# Reading a helical surface on p115, one change at a time

The surface covered here is a stretch of neighbouring helices joined by a loop. Much of it is greasy, lined with leucines, but acidic side chains sit among them and the loop carries a positive charge. The target is p115, the general vesicular transport factor, a protein that helps tether transport vesicles at the Golgi. The binder is a 93-residue minibinder that meets this surface with two of its helices.

Both the structures and the outcomes below are computed; nothing here has been measured.

Target sequence: MNFLRGVMGGQQSSGVQPSGAETIQKLCDRVASSTLLDDRRDAVRALKSLSKKYRLEVGTQAMDHLLNVLQTDRADSEIIGYALDTLYNVLSNDAEEAGKS

Starting binder sequence: MILKIIRVLVDTMKDIFRELVEKAYNNDDEDDEDVIEKLVKLLRKIFRILEMLFEQYPDLGEELEDFRREYREYYRKFKIVARERKDKDDDDN

A model of the two together, with the target as the first chain:
């Protein structure tokens, strides 16, 4: 199995790619651990983009990180804007479905 | 978790609005207009989220009603500030 996956990934495969959940998890780790504002901003921007396709995954993995950005990075309007946009995308459907339960 | 989200958003709203008022009334530089526009955009994003949450979760108790009241106060103040900026731009000459 590993031999076949390695050959397919290296040569011909449209690929073994990280799942959306794995990508989101890595971005959340970057938001939580990077000491560079530019790095955190880029990660939140990527989470915003992914929240359109992976709404549930972003909502479950990133929510606490997004709230922390709003509390700790208030001096940078760009990261705050991306965090707010991500929150809007995550909450517009999940909150509605949760409310119906 | 919903009340935590609302609390963080209301605190952020109040902080950004305070900065907006400070910049709007102490504007000595053209760079402040760019900052003001960014602050206005952030507040509009927050208002949209809070309105959505208040509509979806109308009965989470007294703490929610305190946040809703605070939101309505700041939204009203924001509309006044936004209107005064627009009137000043139109009237200048």

Helix 1 of the binder runs along the target's Met63, Asp64, Leu67, Leu70 and Gln71 to the loop residue Arg74. Helix 2 covers the target's Ser77, Ile80, Gly81, Leu84, Asp85, Tyr88, Leu91 and Ser92. Each round tries one change on the working design, which is replaced only when a change ranks higher.

## Round 1: glutamine in place of Lys45

Binder Lys45, on helix 2, lies against the target's Gly81 and Leu84 and forms a salt bridge with Asp85. What happens if the side chain stays polar but loses its charge?

Prediction: the change is expected to reduce affinity, and the working design stays as it is. Gln45 still reaches Leu84 and hydrogen-bonds to Asp85. The likely reason is that a neutral partner answers an acidic residue less well than a charged one.

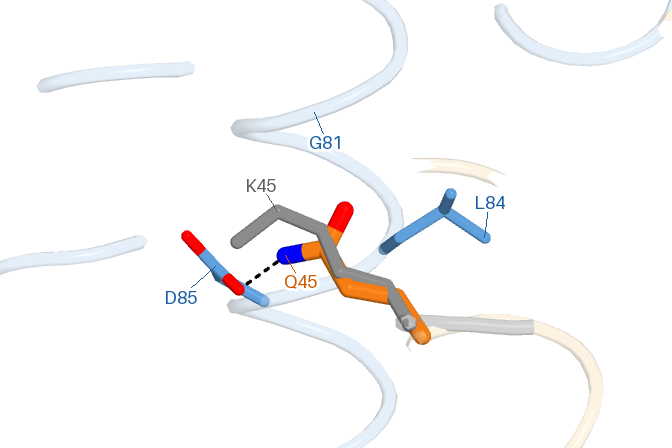
Glutamine in place of Lys45 (old side chain gray, new one orange), with the target's Gly81, Leu84 and Asp85 in blue. Dashes in these pictures mark polar contacts in a single prediction; the text counts only contacts that most of the models share.

## Round 2: methionine in place of Lys45

The same binder lysine, with the same salt bridge to the target's Asp85, now gives way to a side chain of similar length and no polarity. Does reach alone suffice?

Prediction: this one is strongly damaging by the model's reckoning, and Lys45 stays. Met45 touches Leu84 and Asp85, but offers the acid neither a charge nor a hydrogen bond, which probably explains a larger loss than glutamine's.

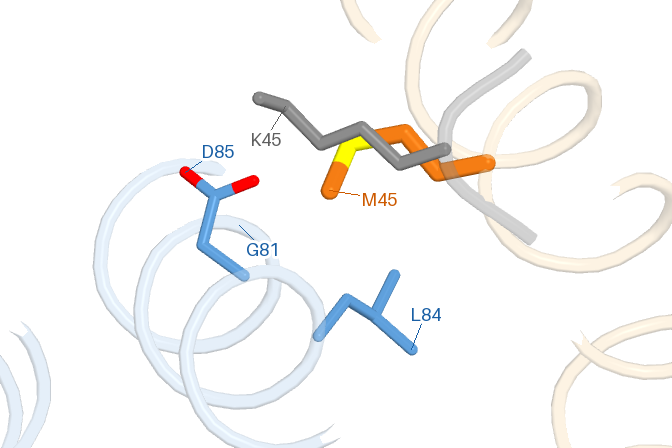
Methionine in place of Lys45, with the target's Gly81, Leu84 and Asp85.

## Round 3: phenylalanine in place of Thr12

Binder Thr12, on helix 1, hydrogen-bonds to the target's loop residue Arg74. Would a large aromatic ring make more of this spot?

Prediction: predicted affinity is lower, so threonine is kept. Phe12 gains contacts with the target's Leu70, Arg74 and Ile80, yet the hydrogen bond is gone. The added contacts don't account for the loss; the ring's bulk may be awkward here.

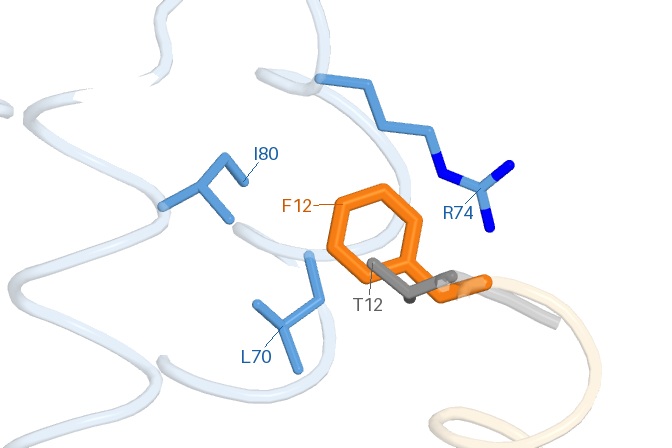
Phenylalanine in place of Thr12, with the target's Leu70, Arg74 and Ile80.

## Round 4: serine in place of Val8

Binder Val8, on helix 1, nestles against the target's Leu67, Leu70 and Gln71. Can a small polar residue replace it?

Prediction: the serine version is inferior by the score, and the working design is unchanged. Ser8 hydrogen-bonds to Gln71 but no longer touches either leucine, while binder Met1 picks up a contact with the target's Met63. Lost greasy contact is the probable cause.

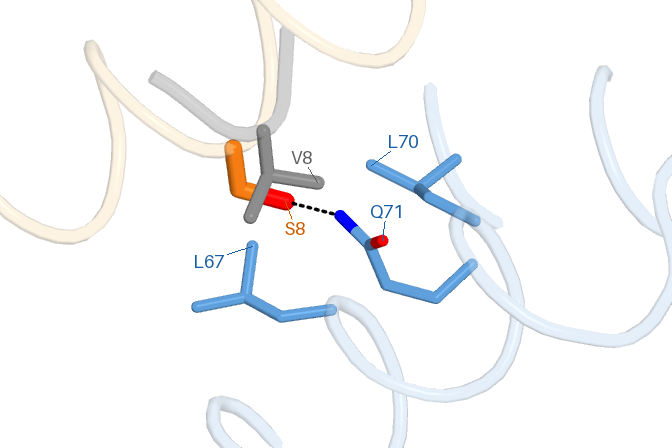
Serine in place of Val8, with the target's Leu67, Leu70 and Gln71.

## Round 5: leucine in place of Asp15

Binder Asp15, on helix 1, touches the target's Arg74 and pairs with it in a salt bridge. How much does that charge matter?

Prediction: the change is tolerated, ranking about level, and is not carried forward. Leu15 still rests against Arg74, and binder Arg48 gains a hydrogen bond to the target's Tyr88. The salt bridge may simply contribute little, though the gain elsewhere could also be masking a cost.

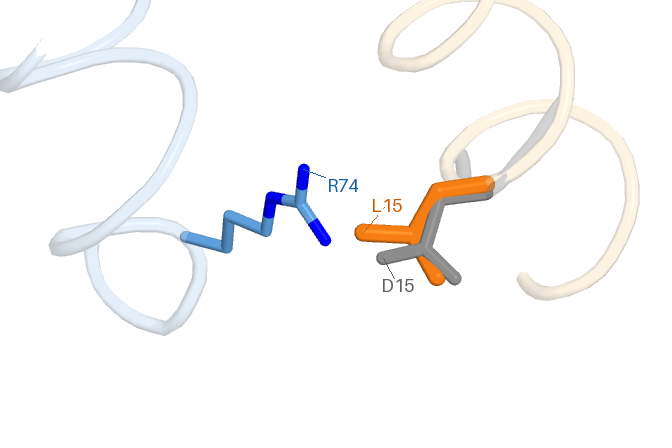
Leucine in place of Asp15, with the target's Arg74.

## Round 6: glutamate in place of Asp15

Here the binder's charge at position 15 is kept, on a longer side chain. Does the salt bridge to the target's Arg74 survive, and does it matter?

Prediction: the two designs are expected to bind about equally well, and Asp15 remains. Glu15 contacts Arg74 without forming the modelled salt bridge. As with leucine, the likely reading is that this pairing adds little.

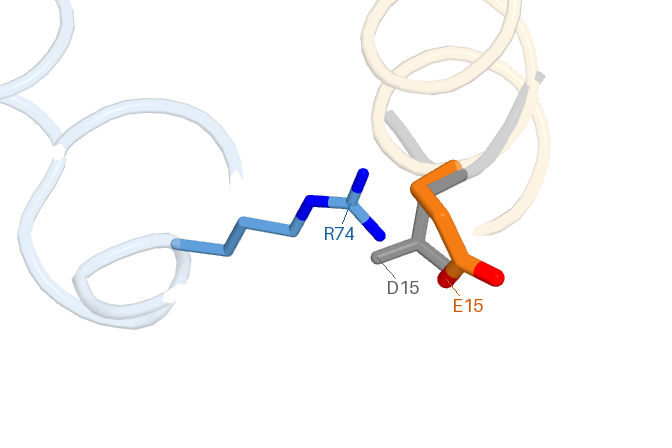
Glutamate in place of Asp15, with the target's Arg74.

## Round 7: alanine in place of Lys4

Binder Lys4, near the start of helix 1, forms a salt bridge with the target's Asp64 and lies along Leu67. What does trimming it away do?

Prediction: affinity is expected to hold roughly steady, and the working design keeps its lysine. Ala4 has no lasting contact with the target. Perhaps the lysine's contacts, near the edge of the interface, are worth little overall.

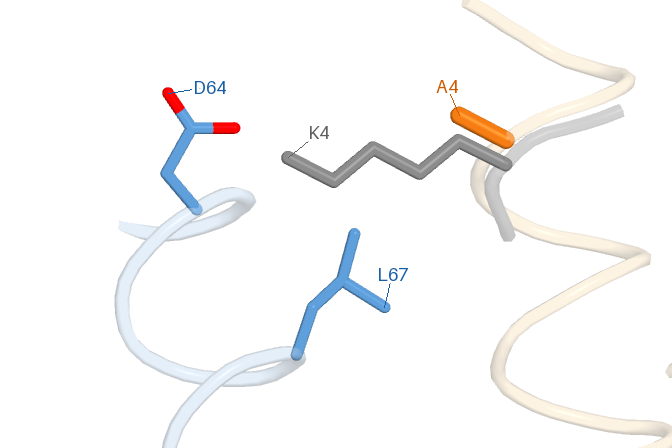
Alanine in place of Lys4, with the target's Asp64 and Leu67.

## Round 8: methionine in place of Lys38

Binder Lys38, on helix 2, touches the target's Ser77 and has no salt bridge. Is its charge useful, or would an uncharged chain serve better?

Prediction: the change is advantageous, and methionine at position 38 joins the working design. Met38 contacts the same Ser77, so the contact list doesn't explain the gain. One possibility is that a charge with no partner here is better replaced by a greasy chain.

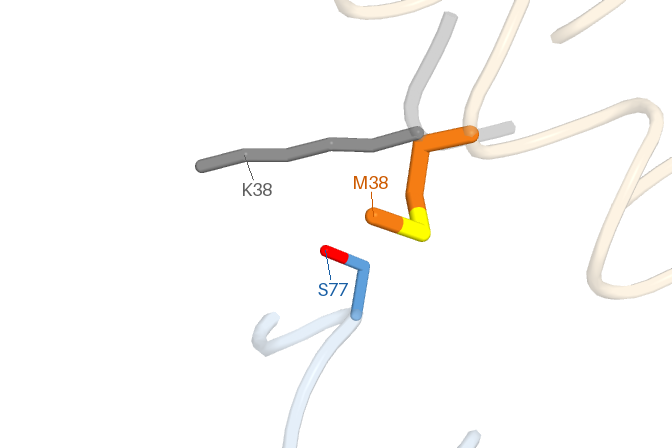
Methionine in place of Lys38, with the target's Ser77.

## Round 9: phenylalanine in place of Gln56

Binder Gln56, far along helix 2, only grazes the target's Ala95. Could an aromatic ring turn this into a firmer contact?

Prediction: the phenylalanine version ranks much lower, and Gln56 stays. Phe56 does settle against Ala95, so the contact itself cannot be the problem. A bulky ring may be hard to accommodate here, but the contacts don't show it.

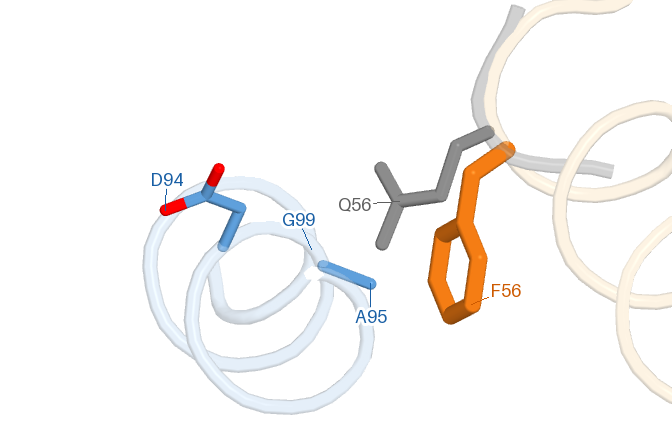
Phenylalanine in place of Gln56, with the target's Asp94, Ala95 and Gly99.

## Round 10: phenylalanine in place of Arg48

Binder Arg48, on helix 2, lies against the target's Tyr88. Would ring against ring improve on arginine?

Prediction: predicted affinity is far lower, and arginine is retained. Phe48 still meets Tyr88, so the listed contacts leave the drop unexplained. The loss of arginine's charge and polar reach is a plausible factor.

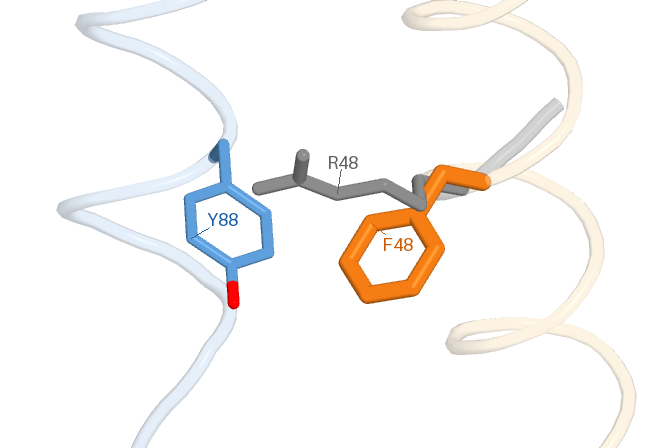
Phenylalanine in place of Arg48, with the target's Tyr88.

## Round 11: methionine in place of Ile46

Binder Ile46, on helix 2, presses against the target's Leu84. Both residues are greasy, so does the shape of the side chain matter?

Prediction: the change is expected to reduce affinity sharply, and Ile46 stays. Met46 touches the same leucine. Contacts don't explain the result; methionine's longer, more flexible chain may fill the space less well than compact isoleucine.

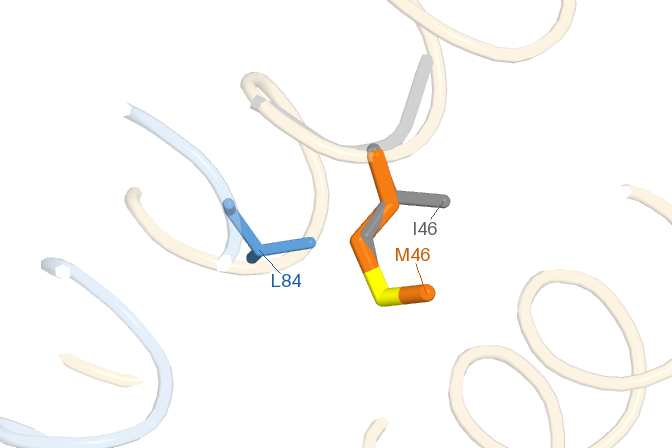
Methionine in place of Ile46, with the target's Leu84.

## Round 12: glutamine in place of Met52

Binder Met52, on helix 2, spans the target's Tyr88, Leu91 and Ser92. What if a similarly long but polar side chain takes over?

Prediction: glutamine is badly damaging in the model, so Met52 is kept. Gln52 holds only Ser92, and binder Lys45 loses its packing contact with Asp85. A polar group is probably a poor match for the greasy part of this patch.

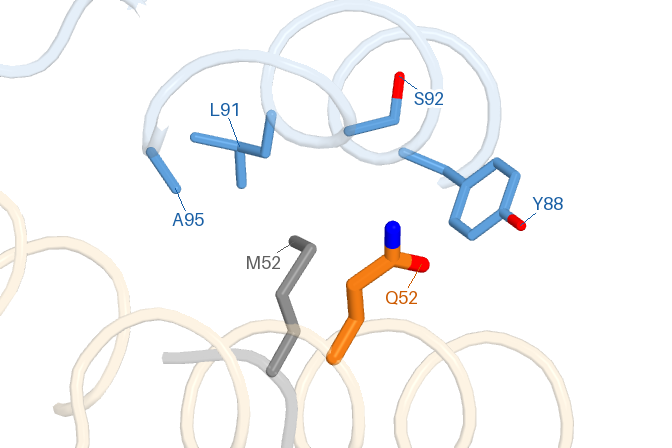
Glutamine in place of Met52, with the target's Tyr88, Leu91, Ser92 and Ala95.

## Round 13: asparagine in place of Leu42

Binder Leu42, on helix 2, contacts the target's Ser77 and Ile80. Can a polar residue do well at a spot held by leucine?

Prediction: the asparagine version ranks higher and becomes the working design, alongside Met38. Asn42 hydrogen-bonds to the backbone of Ser77 and touches Leu84. Met38 also gains the target's Glu78, while Asp15 loses its salt bridge with Arg74. The new hydrogen bond is a likely contributor.

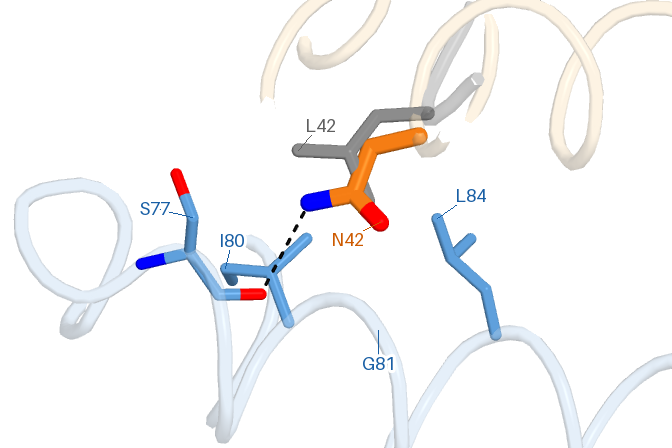
Asparagine in place of Leu42, with the target's Ser77, Ile80, Gly81 and Leu84.

## Round 14: glutamate in place of Asp11

Binder Asp11, on helix 1, has only a passing contact with the target's Arg74. Does a longer acid help?

Prediction: there is no clear shift in affinity, and Asp11 stays. Glu11 forms a salt bridge with Arg74, but the neighbouring Thr12 loses its hydrogen bond to that same arginine. One contact may be offsetting the other.

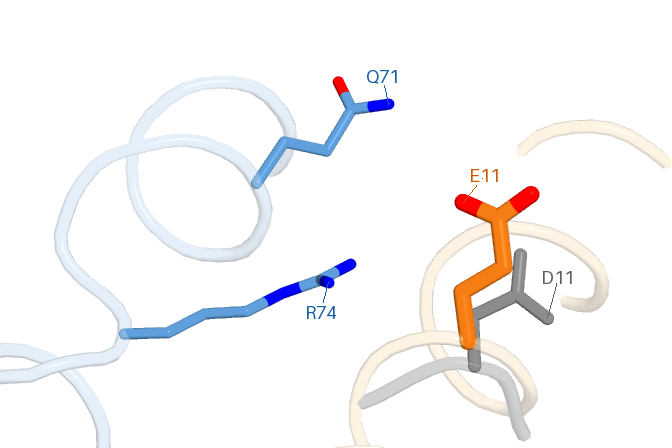
Glutamate in place of Asp11, with the target's Gln71 and Arg74.

## Round 15: serine in place of Asn42

Binder Asn42 now hydrogen-bonds to the backbone of the target's Ser77 and touches Leu84. Is a smaller polar residue enough?

Prediction: serine is inferior by the score, and asparagine holds its place. Ser42 makes only faint contact with Ser77, Ile80 and Leu84. Binder Asp15 regains its salt bridge with Arg74, while binder Leu9 loses Leu87. The shorter side chain probably cannot replace asparagine's hydrogen bond.

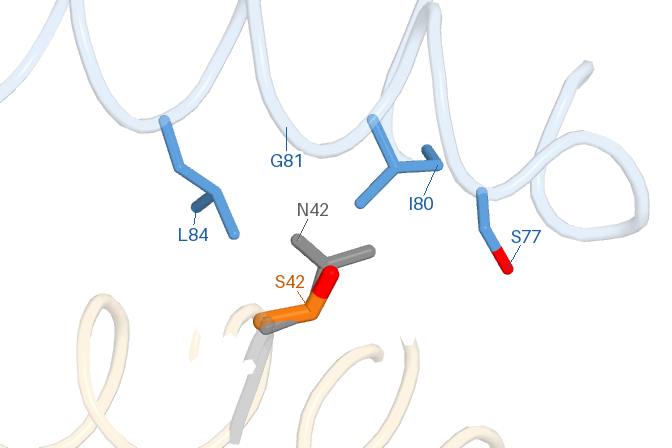
Serine in place of Asn42, with the target's Ser77, Ile80, Gly81 and Leu84.

## Round 16: isoleucine in place of Val8

Binder Val8 still sits against the target's Leu67, Leu70 and Gln71. Does a slightly larger greasy side chain add anything?

Prediction: the change is tolerated without visible benefit, and valine remains. Ile8 keeps all three contacts, though binder Lys4 lets go of Leu67. Both side chains are greasy and branched, which likely makes them interchangeable here.

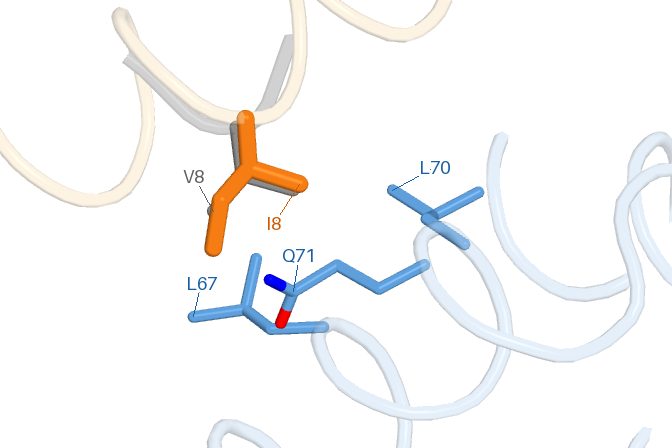
Isoleucine in place of Val8, with the target's Leu67, Leu70 and Gln71.

## Where the working design ends up

The best design overall carries two changes, methionine in place of Lys38 and asparagine in place of Leu42. Its predicted affinity is far higher than that of the starting binder.

Final binder sequence: MILKIIRVLVDTMKDIFRELVEKAYNNDDEDDEDVIEMLVKNLRKIFRILEMLFEQYPDLGEELEDFRREYREYYRKFKIVARERKDKDDDDN

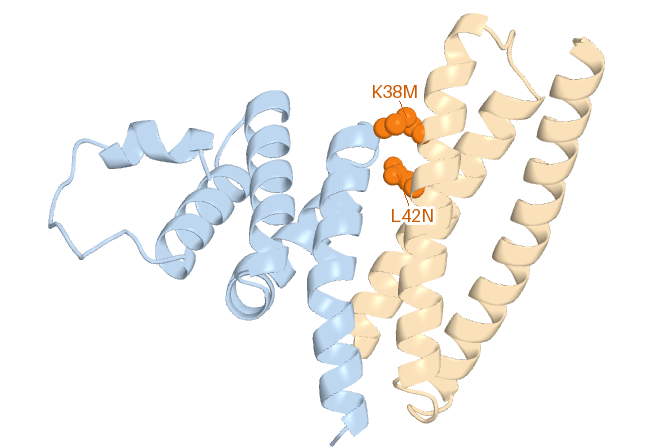
The whole final complex, target pale blue and binder pale orange, with the side chains that differ from the start as orange spheres.

## What this target wants from a binder

The predictions favor a binder whose second helix carries most of the sensitive positions. At 45, a positive charge facing the target's Asp85 is preferred; a neutral polar residue does worse, and a greasy one far worse. Position 46 favors isoleucine over methionine against Leu84, and position 52 favors methionine over glutamine beside Tyr88 and Leu91. Arginine is preferred to phenylalanine at 48, for reasons the contacts leave open.

Nearer Ser77, methionine outranks lysine at 38. At 42, asparagine outranks both leucine and serine, which suggests a polar side chain long enough to reach the target's backbone.

On helix 1, position 8 wants a branched greasy residue, valine or isoleucine, rather than serine. Positions 4, 11 and 15 tolerate the changes tried, so salt bridges there look like weak levers.

The predictions advise against phenylalanine at 12 and 56, even where it adds contacts. More contact is not automatically better: charge, polarity and fit all have to suit the spot.